Substitutions in a minibinder modelled against a YdhG-like protein

The starting design was a helical minibinder of 65 residues, modelled with its second helix lying across a YdhG-like domain-containing protein from Alphaproteobacteria and its first and third helices touching either side. All structures and binding effects were computed rather than measured, and may be mistaken.

Target sequence: MVQSKTSSVDEWLDGLAASDQPLFERLRAVCREELAGWDERMQWGMPGYGPPGRDNAVSFNRQKRHIAFYAGPTAIERFQDRLANLDCGKGCVRYRRADEVDFAVVRAMLRDIHARGGPMC

Starting design: MDLADEMVKRVEEREGQKYPLMFLENLFYNAHDLGLIDESDFTDEKLAALAEQLLEQEREWRARQ

A model of the two together, with the target as the first chain:
Amino acid sequence: MVQSKTSSVDEWLDGLAASDQPLFERLRAVCREELAGWDERMQWGMPGYGPPGRDNAVSFNRQKRHIAFYAGPTAIERFQDRLANLDCGKGCVRYRRADEVDFAVVRAMLRDIHARGGPMC
Amino acid sequence: MDLADEMVKRVEEREGQKYPLMFLENLFYNAHDLGLIDESDFTDEKLAALAEQLLEQEREWRARQ
Repeated sequence: MVQSKTSSVDEWLDGLAASDQPLFERLRAVCREELAGWDERMQWGMPGYGPPGRDNAVSFNRQKRHIAFYAGPTAIERFQDRLANLDCGKGCVRYRRADEVDFAVVRAMLRDIHARGGPMC
Repeated sequence: MDLADEMVKRVEEREGQKYPLMFLENLFYNAHDLGLIDESDFTDEKLAALAEQLLEQEREWRARQ
């Protein structure tokens, strides 16, 4: 089993193929914006975001055949109508190409996740 | 992907929510991409043991940071 061993999200992004970098830089920027107050860190071999001091609740990764956006099963279920034409796992969206990523939907999901997890007190 | 999704489902059916879901999904997507999982060799106990082993490695790595 191979999971990324990079120690920071910056390092992870630097290791991507050039063709992948624009998508993941944008996904990182959107996550940082919508998950304000959450920690960004590597966990389980991939970039992610969680409330301060907690496990990551949102992650993304480059797989061989797809781009994975891990939003958790509640978000996938709540947004299933807007995700109906996409390939989804129980807790993630699997995009075949970068142009399948609808950032309006991604932002809406991140806002929902952020609101339900709340900021650190 | 169908095979990796089935593996996630089988671990969750046996173990409940013992493991973070995104950890399992990422684990089995990686394993499938690398050709490391094979339906003929697959048992729920073997897959749960692998997930536990990898989670322990993650905790040890984090502790050294």

Binder helix 2 ran from target Pro73 and Lys90, past Trp44 and Tyr70, to Gln63 and His66. Helix 1 formed salt bridges with target Lys90 and Arg94, while helix 3 met target Trp44 and Ser7. Each step introduced substitutions into the incumbent, the best binder so far, and was compared with it.

The first step was p.Asn26Gln + p.Leu54Val. Asn26, in helix 2, lay against target Met46 and hydrogen-bonded to Asn61, Gln63, Tyr70 and the Trp44 backbone; Leu54, in helix 3, had no consistent target partner. The variant ranked far lower, and no reliable bound arrangement emerged. A longer amide may have overshot the polar partners of Asn26, although the valine could also have contributed.

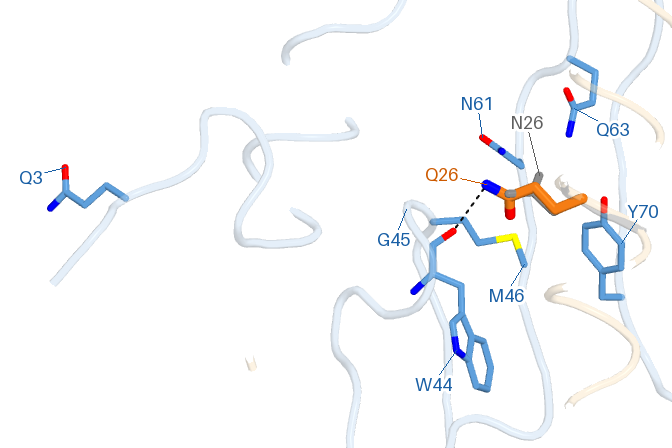
The p.Asn26Gln site with target Trp44, Asn61, Gln63 and Tyr70, showing the old side chain in gray, the new in orange and target residues in blue. In every panel, a dashed line is a polar contact in that particular model; some don't hold up in repeat predictions, and the text doesn't count them.

Next, p.Leu54Tyr altered that same helix 3 leucine alone. It was predicted to be beneficial and was carried forward. Tyr54 rested against target Val2 and Gln3, while binder Asn26 added packing against target Tyr70 and a backbone hydrogen bond to Gln63. The larger ring probably reached an N-terminal stretch of the target that leucine could not hold.

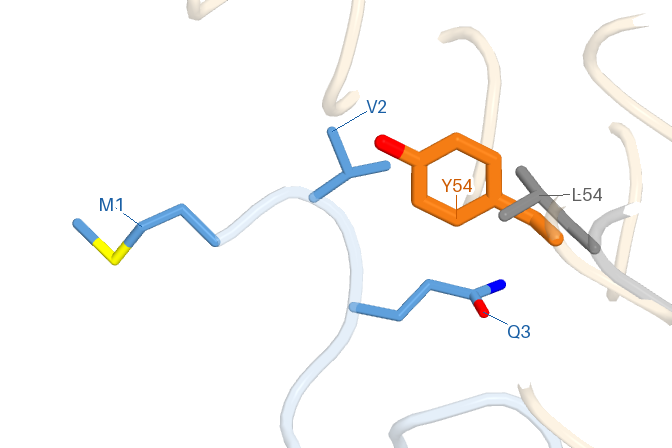
The p.Leu54Tyr site beside target Met1, Val2 and Gln3.

In p.Glu6Arg + p.Tyr29Asp, helix 1 Glu6 had no regular target contact, whereas helix 2 Tyr29 lay among target Gln63, His66, Tyr70, Cys92 and Arg94, hydrogen-bonding to the arginine. The pair ranked higher and entered the incumbent. Arg6 also stayed clear of the target, but Asp29 formed a salt bridge with target Arg94 and hydrogen bonds to His66 and Tyr70. A carboxylate plausibly suited this polar, basic patch, despite some lost contacts at binder Met1, Asn26 and Asn30. This step alone could not divide the credit between the substitutions.

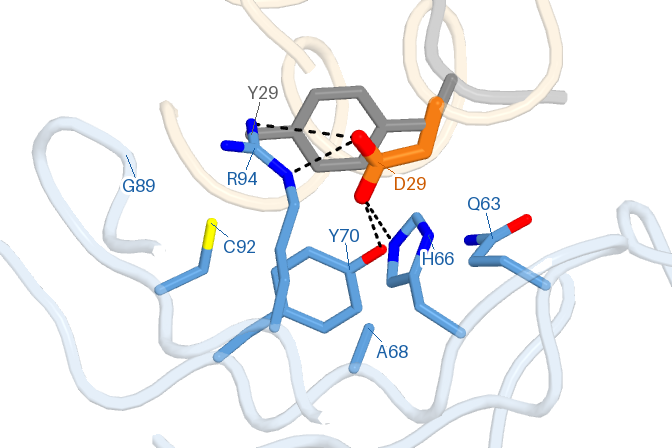
The p.Tyr29Asp site among target Gln63, His66, Tyr70 and Arg94.

The substitution p.Glu25Leu replaced a helix 2 residue that lay against target Tyr70, Gly91 and Cys92 and hydrogen-bonded to the backbone of Lys90 and Gly91. The result was a much poorer predicted binder. Leucine kept the packing but lost the hydrogen bonds, and binder Asp29 lost its bond to target His66. The target loop apparently needed an acceptor for its backbone amides, which a hydrocarbon cannot supply.

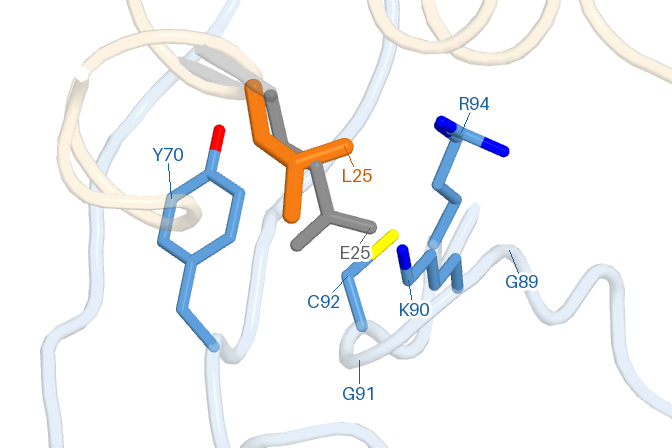
The p.Glu25Leu site with target Tyr70, Lys90, Gly91 and Cys92.

With p.Asp29Tyr, the aspartate linked to target His66, Tyr70 and Arg94 reverted to tyrosine while binder Arg6 remained. This ranked lower. Tyr29 still touched target Gln63 and hydrogen-bonded to His66, but the Arg94 salt bridge and its own bond to Tyr70 were gone. The isolated reversion supported a contribution from Asp29 to the earlier gain, probably through charge pairing.

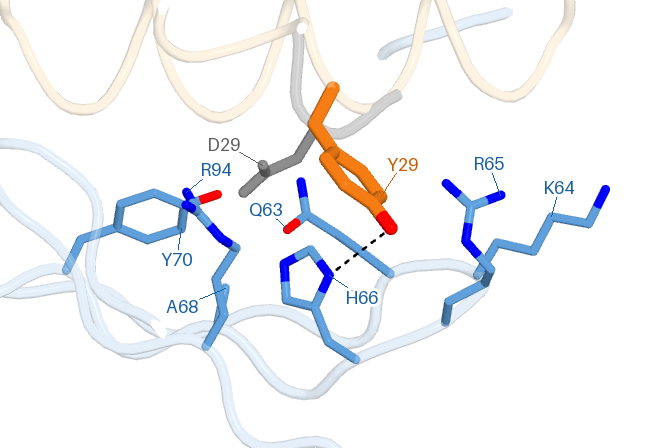
The p.Asp29Tyr site near target Gln63, His66, Tyr70 and Arg94.

The following step, p.Asn26Met + p.Leu55Met, changed the asparagine bonded to target Trp44, Asn61 and Gln63, along with a helix 3 leucine that only grazed Trp44. It was predicted to be strongly deleterious. Met26 lay against target Trp44, Met46 and Tyr70 without hydrogen bonds, and Met55 had no lasting contact. Binder Arg62 traded its bond to the target Met42 backbone for a salt bridge with target Asp55. Loss of the polar network at position 26 was the likelier cause, though it was not isolated.

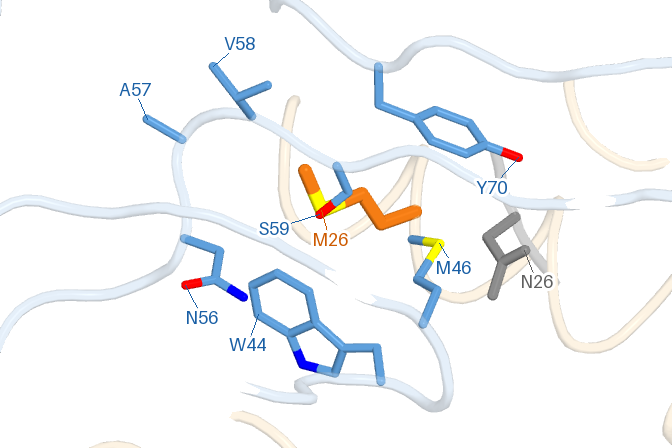
The p.Asn26Met site with target Trp44, Met46 and Tyr70.

Both substitutions in p.Leu21Pro + p.Glu25Ile fell in helix 2, where Leu21 leaned on target Pro73 and Lys90 and Glu25 held the backbone of Lys90 and Gly91. The design ranked far below the incumbent, and its position on the target could not be modelled with confidence. Isoleucine, like leucine, could not replace the glutamate's hydrogen bonds, and proline may have reduced packing or distorted the start of the helix.

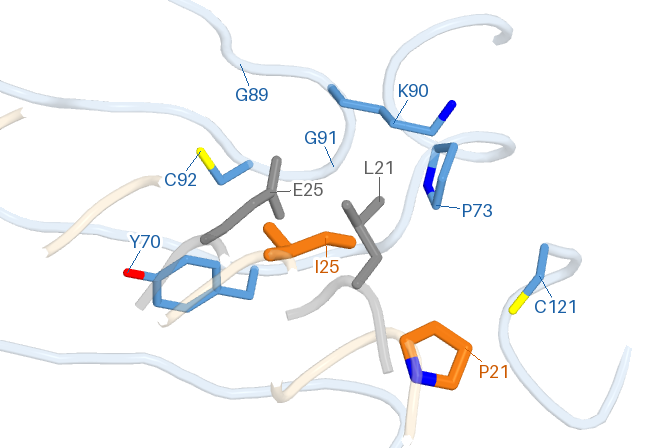
The p.Leu21Pro + p.Glu25Ile sites near target Tyr70, Pro73, Lys90 and Gly91.

In p.Met22Gln + p.Asn26Met, the hydrogen-bonding Asn26 was changed together with helix 2 Met22, which nestled among target Trp44, Met46, Ala57, Val58 and Tyr70. A large drop in rank followed. Gln22 bonded to target Ser59 and the backbone of Asn56 and Ala57, but no longer packed against Met46, Ala57 or Val58; Met26 again made only packing contacts. Placing a polar group in a largely hydrophobic pocket and a nonpolar one among polar partners may have been costly at both sites.

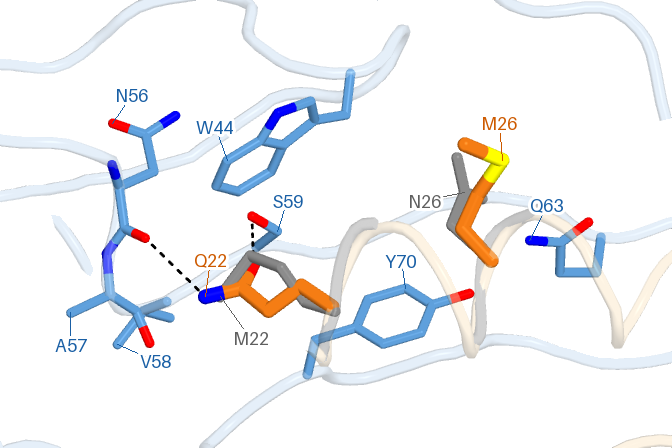
The p.Met22Gln + p.Asn26Met sites with target Trp44, Ala57, Ser59, Gln63 and Tyr70.

The helix 3 substitution p.Gln57Glu involved a residue with no persistent target contact. It was predicted to be neutral and was not retained. Glu57 likewise found no partner, so the added charge presumably had little to act on.

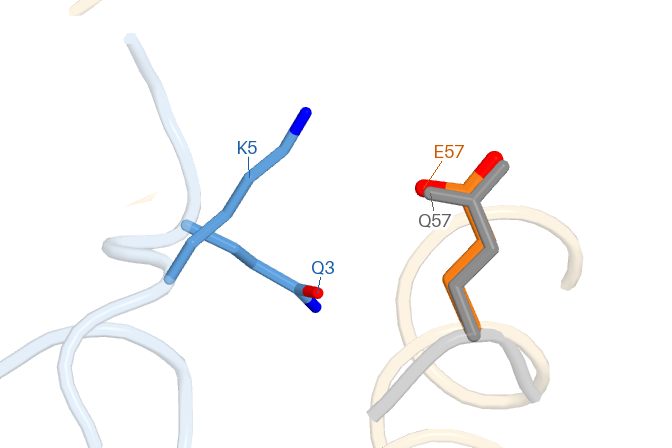
The p.Gln57Glu site with target Gln3 and Lys5.

For p.Phe23Met, the original helix 2 ring rested on target Trp44. The variant ranked about level with the incumbent, which was kept. Met23 preserved that contact, suggesting that a nonaromatic hydrophobic side chain sufficed. Elsewhere, binder Tyr54 and Trp61 gained contacts with target Trp44 and Met42, respectively, while binder Asn26 and Asn30 lost some packing.

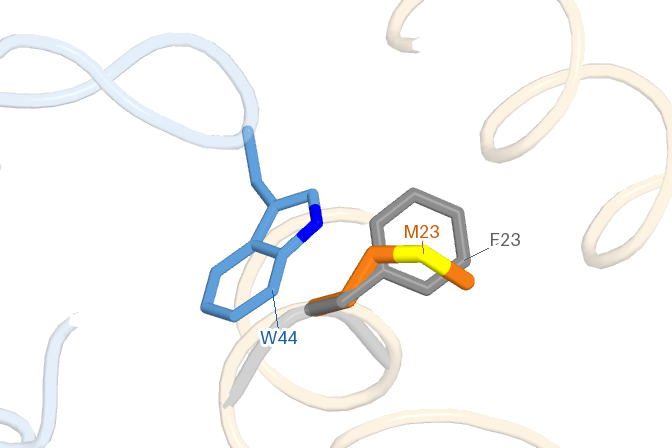
The p.Phe23Met site beside target Trp44.

The step p.Trp61Leu + p.Arg62Trp altered the end of helix 3. Trp61 lay along target Lys5, Thr6 and Ser7 and bonded to the Lys5 backbone; Arg62 bonded to the target Met42 backbone, close to the like-charged Arg41. This was a poorer predicted binder. Leu61 lost touch with the target, and Trp62 lay against Arg41 without the Met42 bond. Any relief of charge repulsion was apparently outweighed by the lost contacts, with neither position individually implicated.

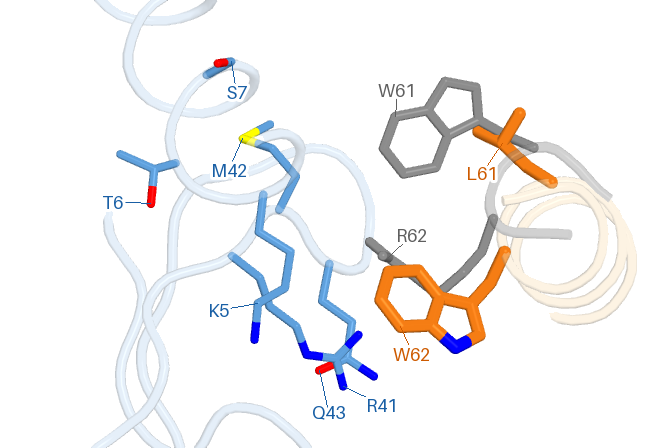
The p.Trp61Leu + p.Arg62Trp sites with target Lys5, Thr6, Ser7, Arg41 and Met42.

Then came p.Glu12Asp + p.Phe23Lys, affecting the helix 1 salt bridge to target Lys90 and the ring on target Trp44. The combination was predicted to be highly deleterious. Asp12 only brushed Lys90, while Lys23 still lay against Trp44, and binder Trp61 and Arg62 each loosened their hold. The shorter acid probably fell short of its partner, and lysine may have brought an unwelcome charge where methionine had been tolerated.

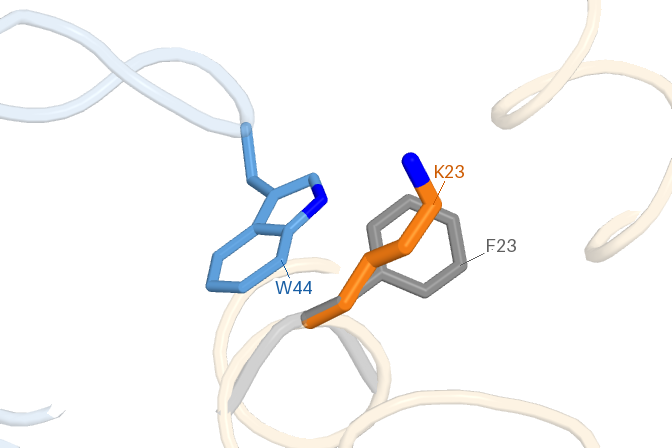
The p.Phe23Lys site next to target Trp44.

In p.Asn26Lys + p.Asn30Ala, both helix 2 asparagines had hydrogen-bonded to target Gln63, with Asn26 also bonding to Trp44 and Asn61, and Asn30 touching Val2. The variant ranked much lower and yielded no dependable model of the complex. Neither a long cation nor a methyl group was likely to reproduce the combined donor and acceptor roles of an amide.

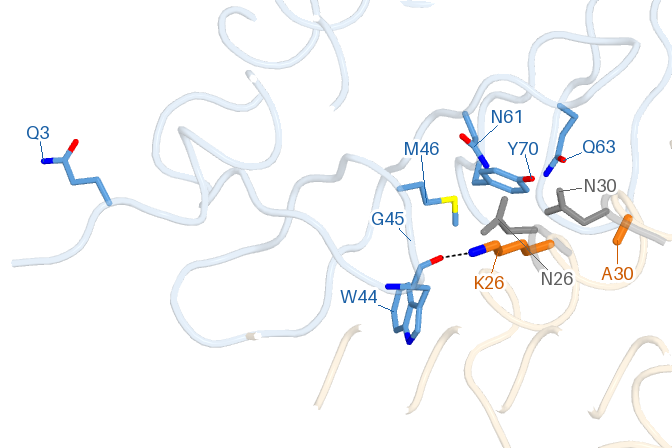
The p.Asn26Lys + p.Asn30Ala sites with target Trp44, Asn61, Gln63 and Tyr70.

On its own, p.Leu21Asp replaced the leucine lying against target Pro73 and Lys90. It produced a far poorer predicted binder, whose placement remained uncertain. Although a lysine was nearby, this site probably called for nonpolar contact with the proline ring and the lysine's hydrocarbon stem, which neither aspartate nor the smaller proline was likely to match.

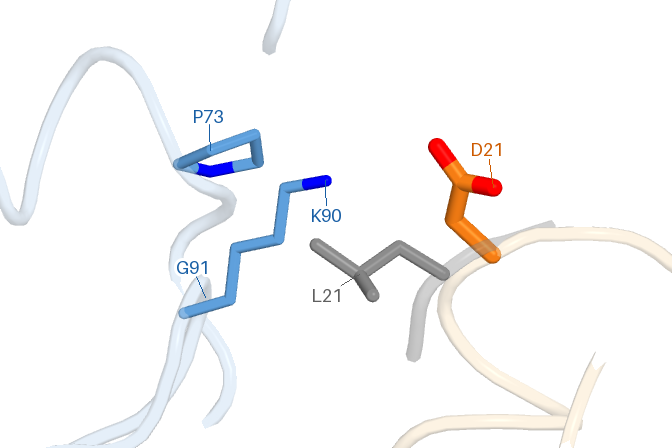
The p.Leu21Asp site near target Pro73, Lys90 and Gly91.

The substitution p.Asp5Glu lengthened a helix 1 acid that formed a salt bridge with target Arg94 while sitting near the like-charged Asp87. Its rank fell sharply. Glu5 lost the bridge and merely skimmed target Lys90, and binder Arg62 lost its bond to target Met42. Since the charge was unchanged, carboxylate placement seemed to matter, though these contacts only partly explained so large a fall.

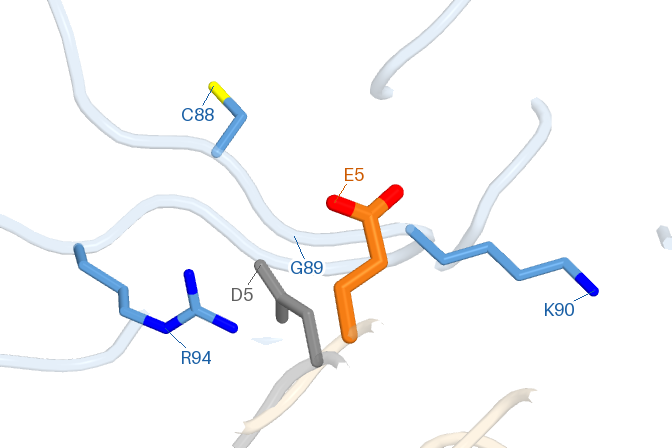
The p.Asp5Glu site with target Lys90 and Arg94.

With p.Met22Phe + p.Leu27Ile, the methionine in the pocket beside target Trp44 and Tyr70 was changed along with a helix 2 leucine lacking regular target contact. The predicted effect was strongly deleterious. Phe22 reached target Ala71 and Gly72 but lost Met46, Ile27 lightly touched target Gln3, and binder Asn26 no longer packed against target Tyr70. A rigid ring may have fitted less well than flexible methionine, or the branched isoleucine may have strained the helix.

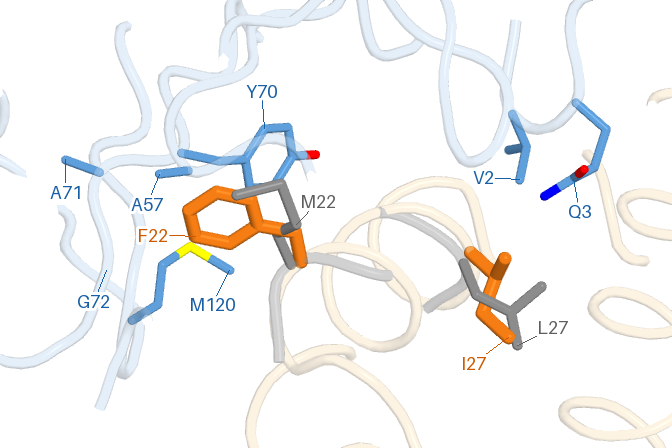
The p.Met22Phe + p.Leu27Ile sites with target Gln3, Ala57, Tyr70, Ala71 and Gly72.

The single substitution p.Asn30Val removed the amide that touched target Val2 and bonded to Gln63. It ranked far lower. Val30 kept only a marginal contact with Gln63, and binder Asn26 lost its packing against target Tyr70. New contacts from binder Asp33 and Tyr54 did not compensate. The missing hydrogen bond and valine's poor helix propensity were both plausible causes.

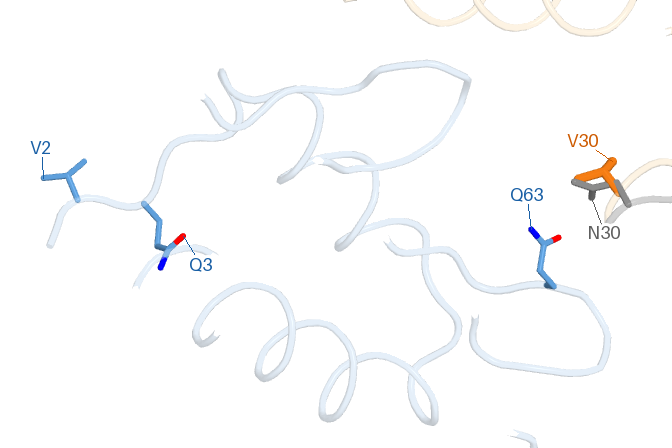
The p.Asn30Val site near target Val2, Gln3 and Gln63.

In p.Glu58Tyr, the helix 3 glutamate had rested against target Gln43 and Trp44 and hydrogen-bonded to the Trp44 backbone. The variant was a much poorer predicted binder. Tyr58 still touched Trp44 but lost the bond and the Gln43 contact, while binder Trp61 and Arg62 parted from target Ser7 and Met42, respectively. The glutamate had probably anchored this helix in a way that aromatic packing could not.

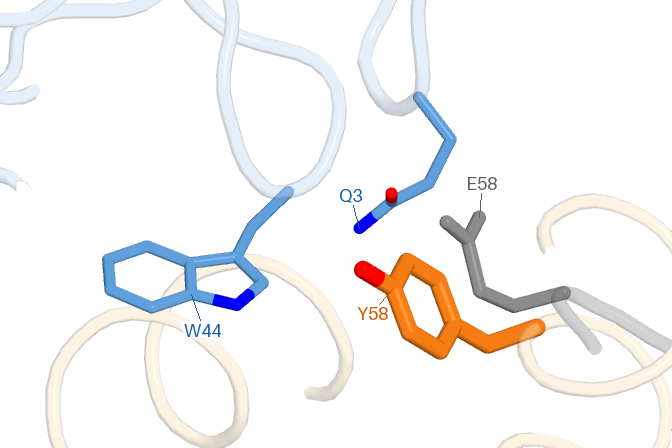
The p.Glu58Tyr site with target Gln3 and Trp44, with the old binder laid onto the new pose.

The best design overall therefore carried p.Glu6Arg + p.Tyr29Asp + p.Leu54Tyr. It ranked far higher than the starting design, and its interface was predicted with confidence.

Final design: MDLADRMVKRVEEREGQKYPLMFLENLFDNAHDLGLIDESDFTDEKLAALAEQYLEQEREWRARQ

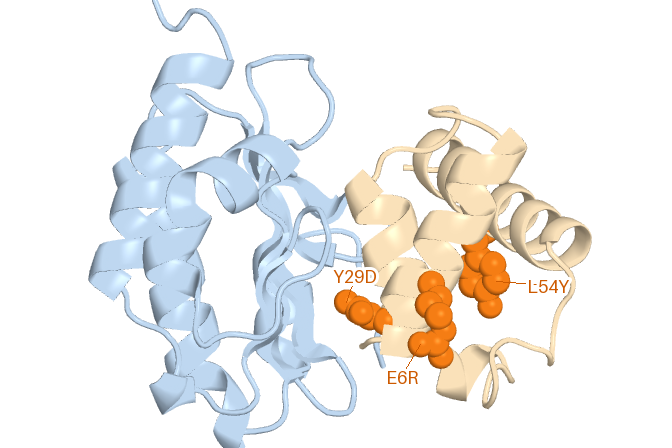
The whole final complex, with the target in pale blue, the binder in pale orange and side chains differing from the start as orange spheres.

The predictions favored a helix 2 that combined hydrophobic packing with precisely placed polar groups. On the nonpolar side were binder Leu21 against target Pro73 and Lys90, Met22 in the pocket by target Trp44 and Tyr70, and phenylalanine or methionine at position 23 against Trp44. On the polar side, binder Glu25 held the target Lys90 and Gly91 backbone, Asn26 and Asn30 bonded to target Gln63, and Asp29 paired with target Arg94. From the flanks, the models preferred a short acid, binder Asp5, at target Arg94, binder Glu58 at the target Trp44 backbone, and a large ring, Tyr54, near the target's N-terminus. Support for binder Glu12, Met22, Asn26, Trp61 and Arg62 came only from combined substitutions, and the effect of Arg6 was unresolved. The predictions argued against exchanging hydrogen-bonding side chains for hydrophobic bulk, putting an acid at position 21, or changing the length of a salt-bridging acid.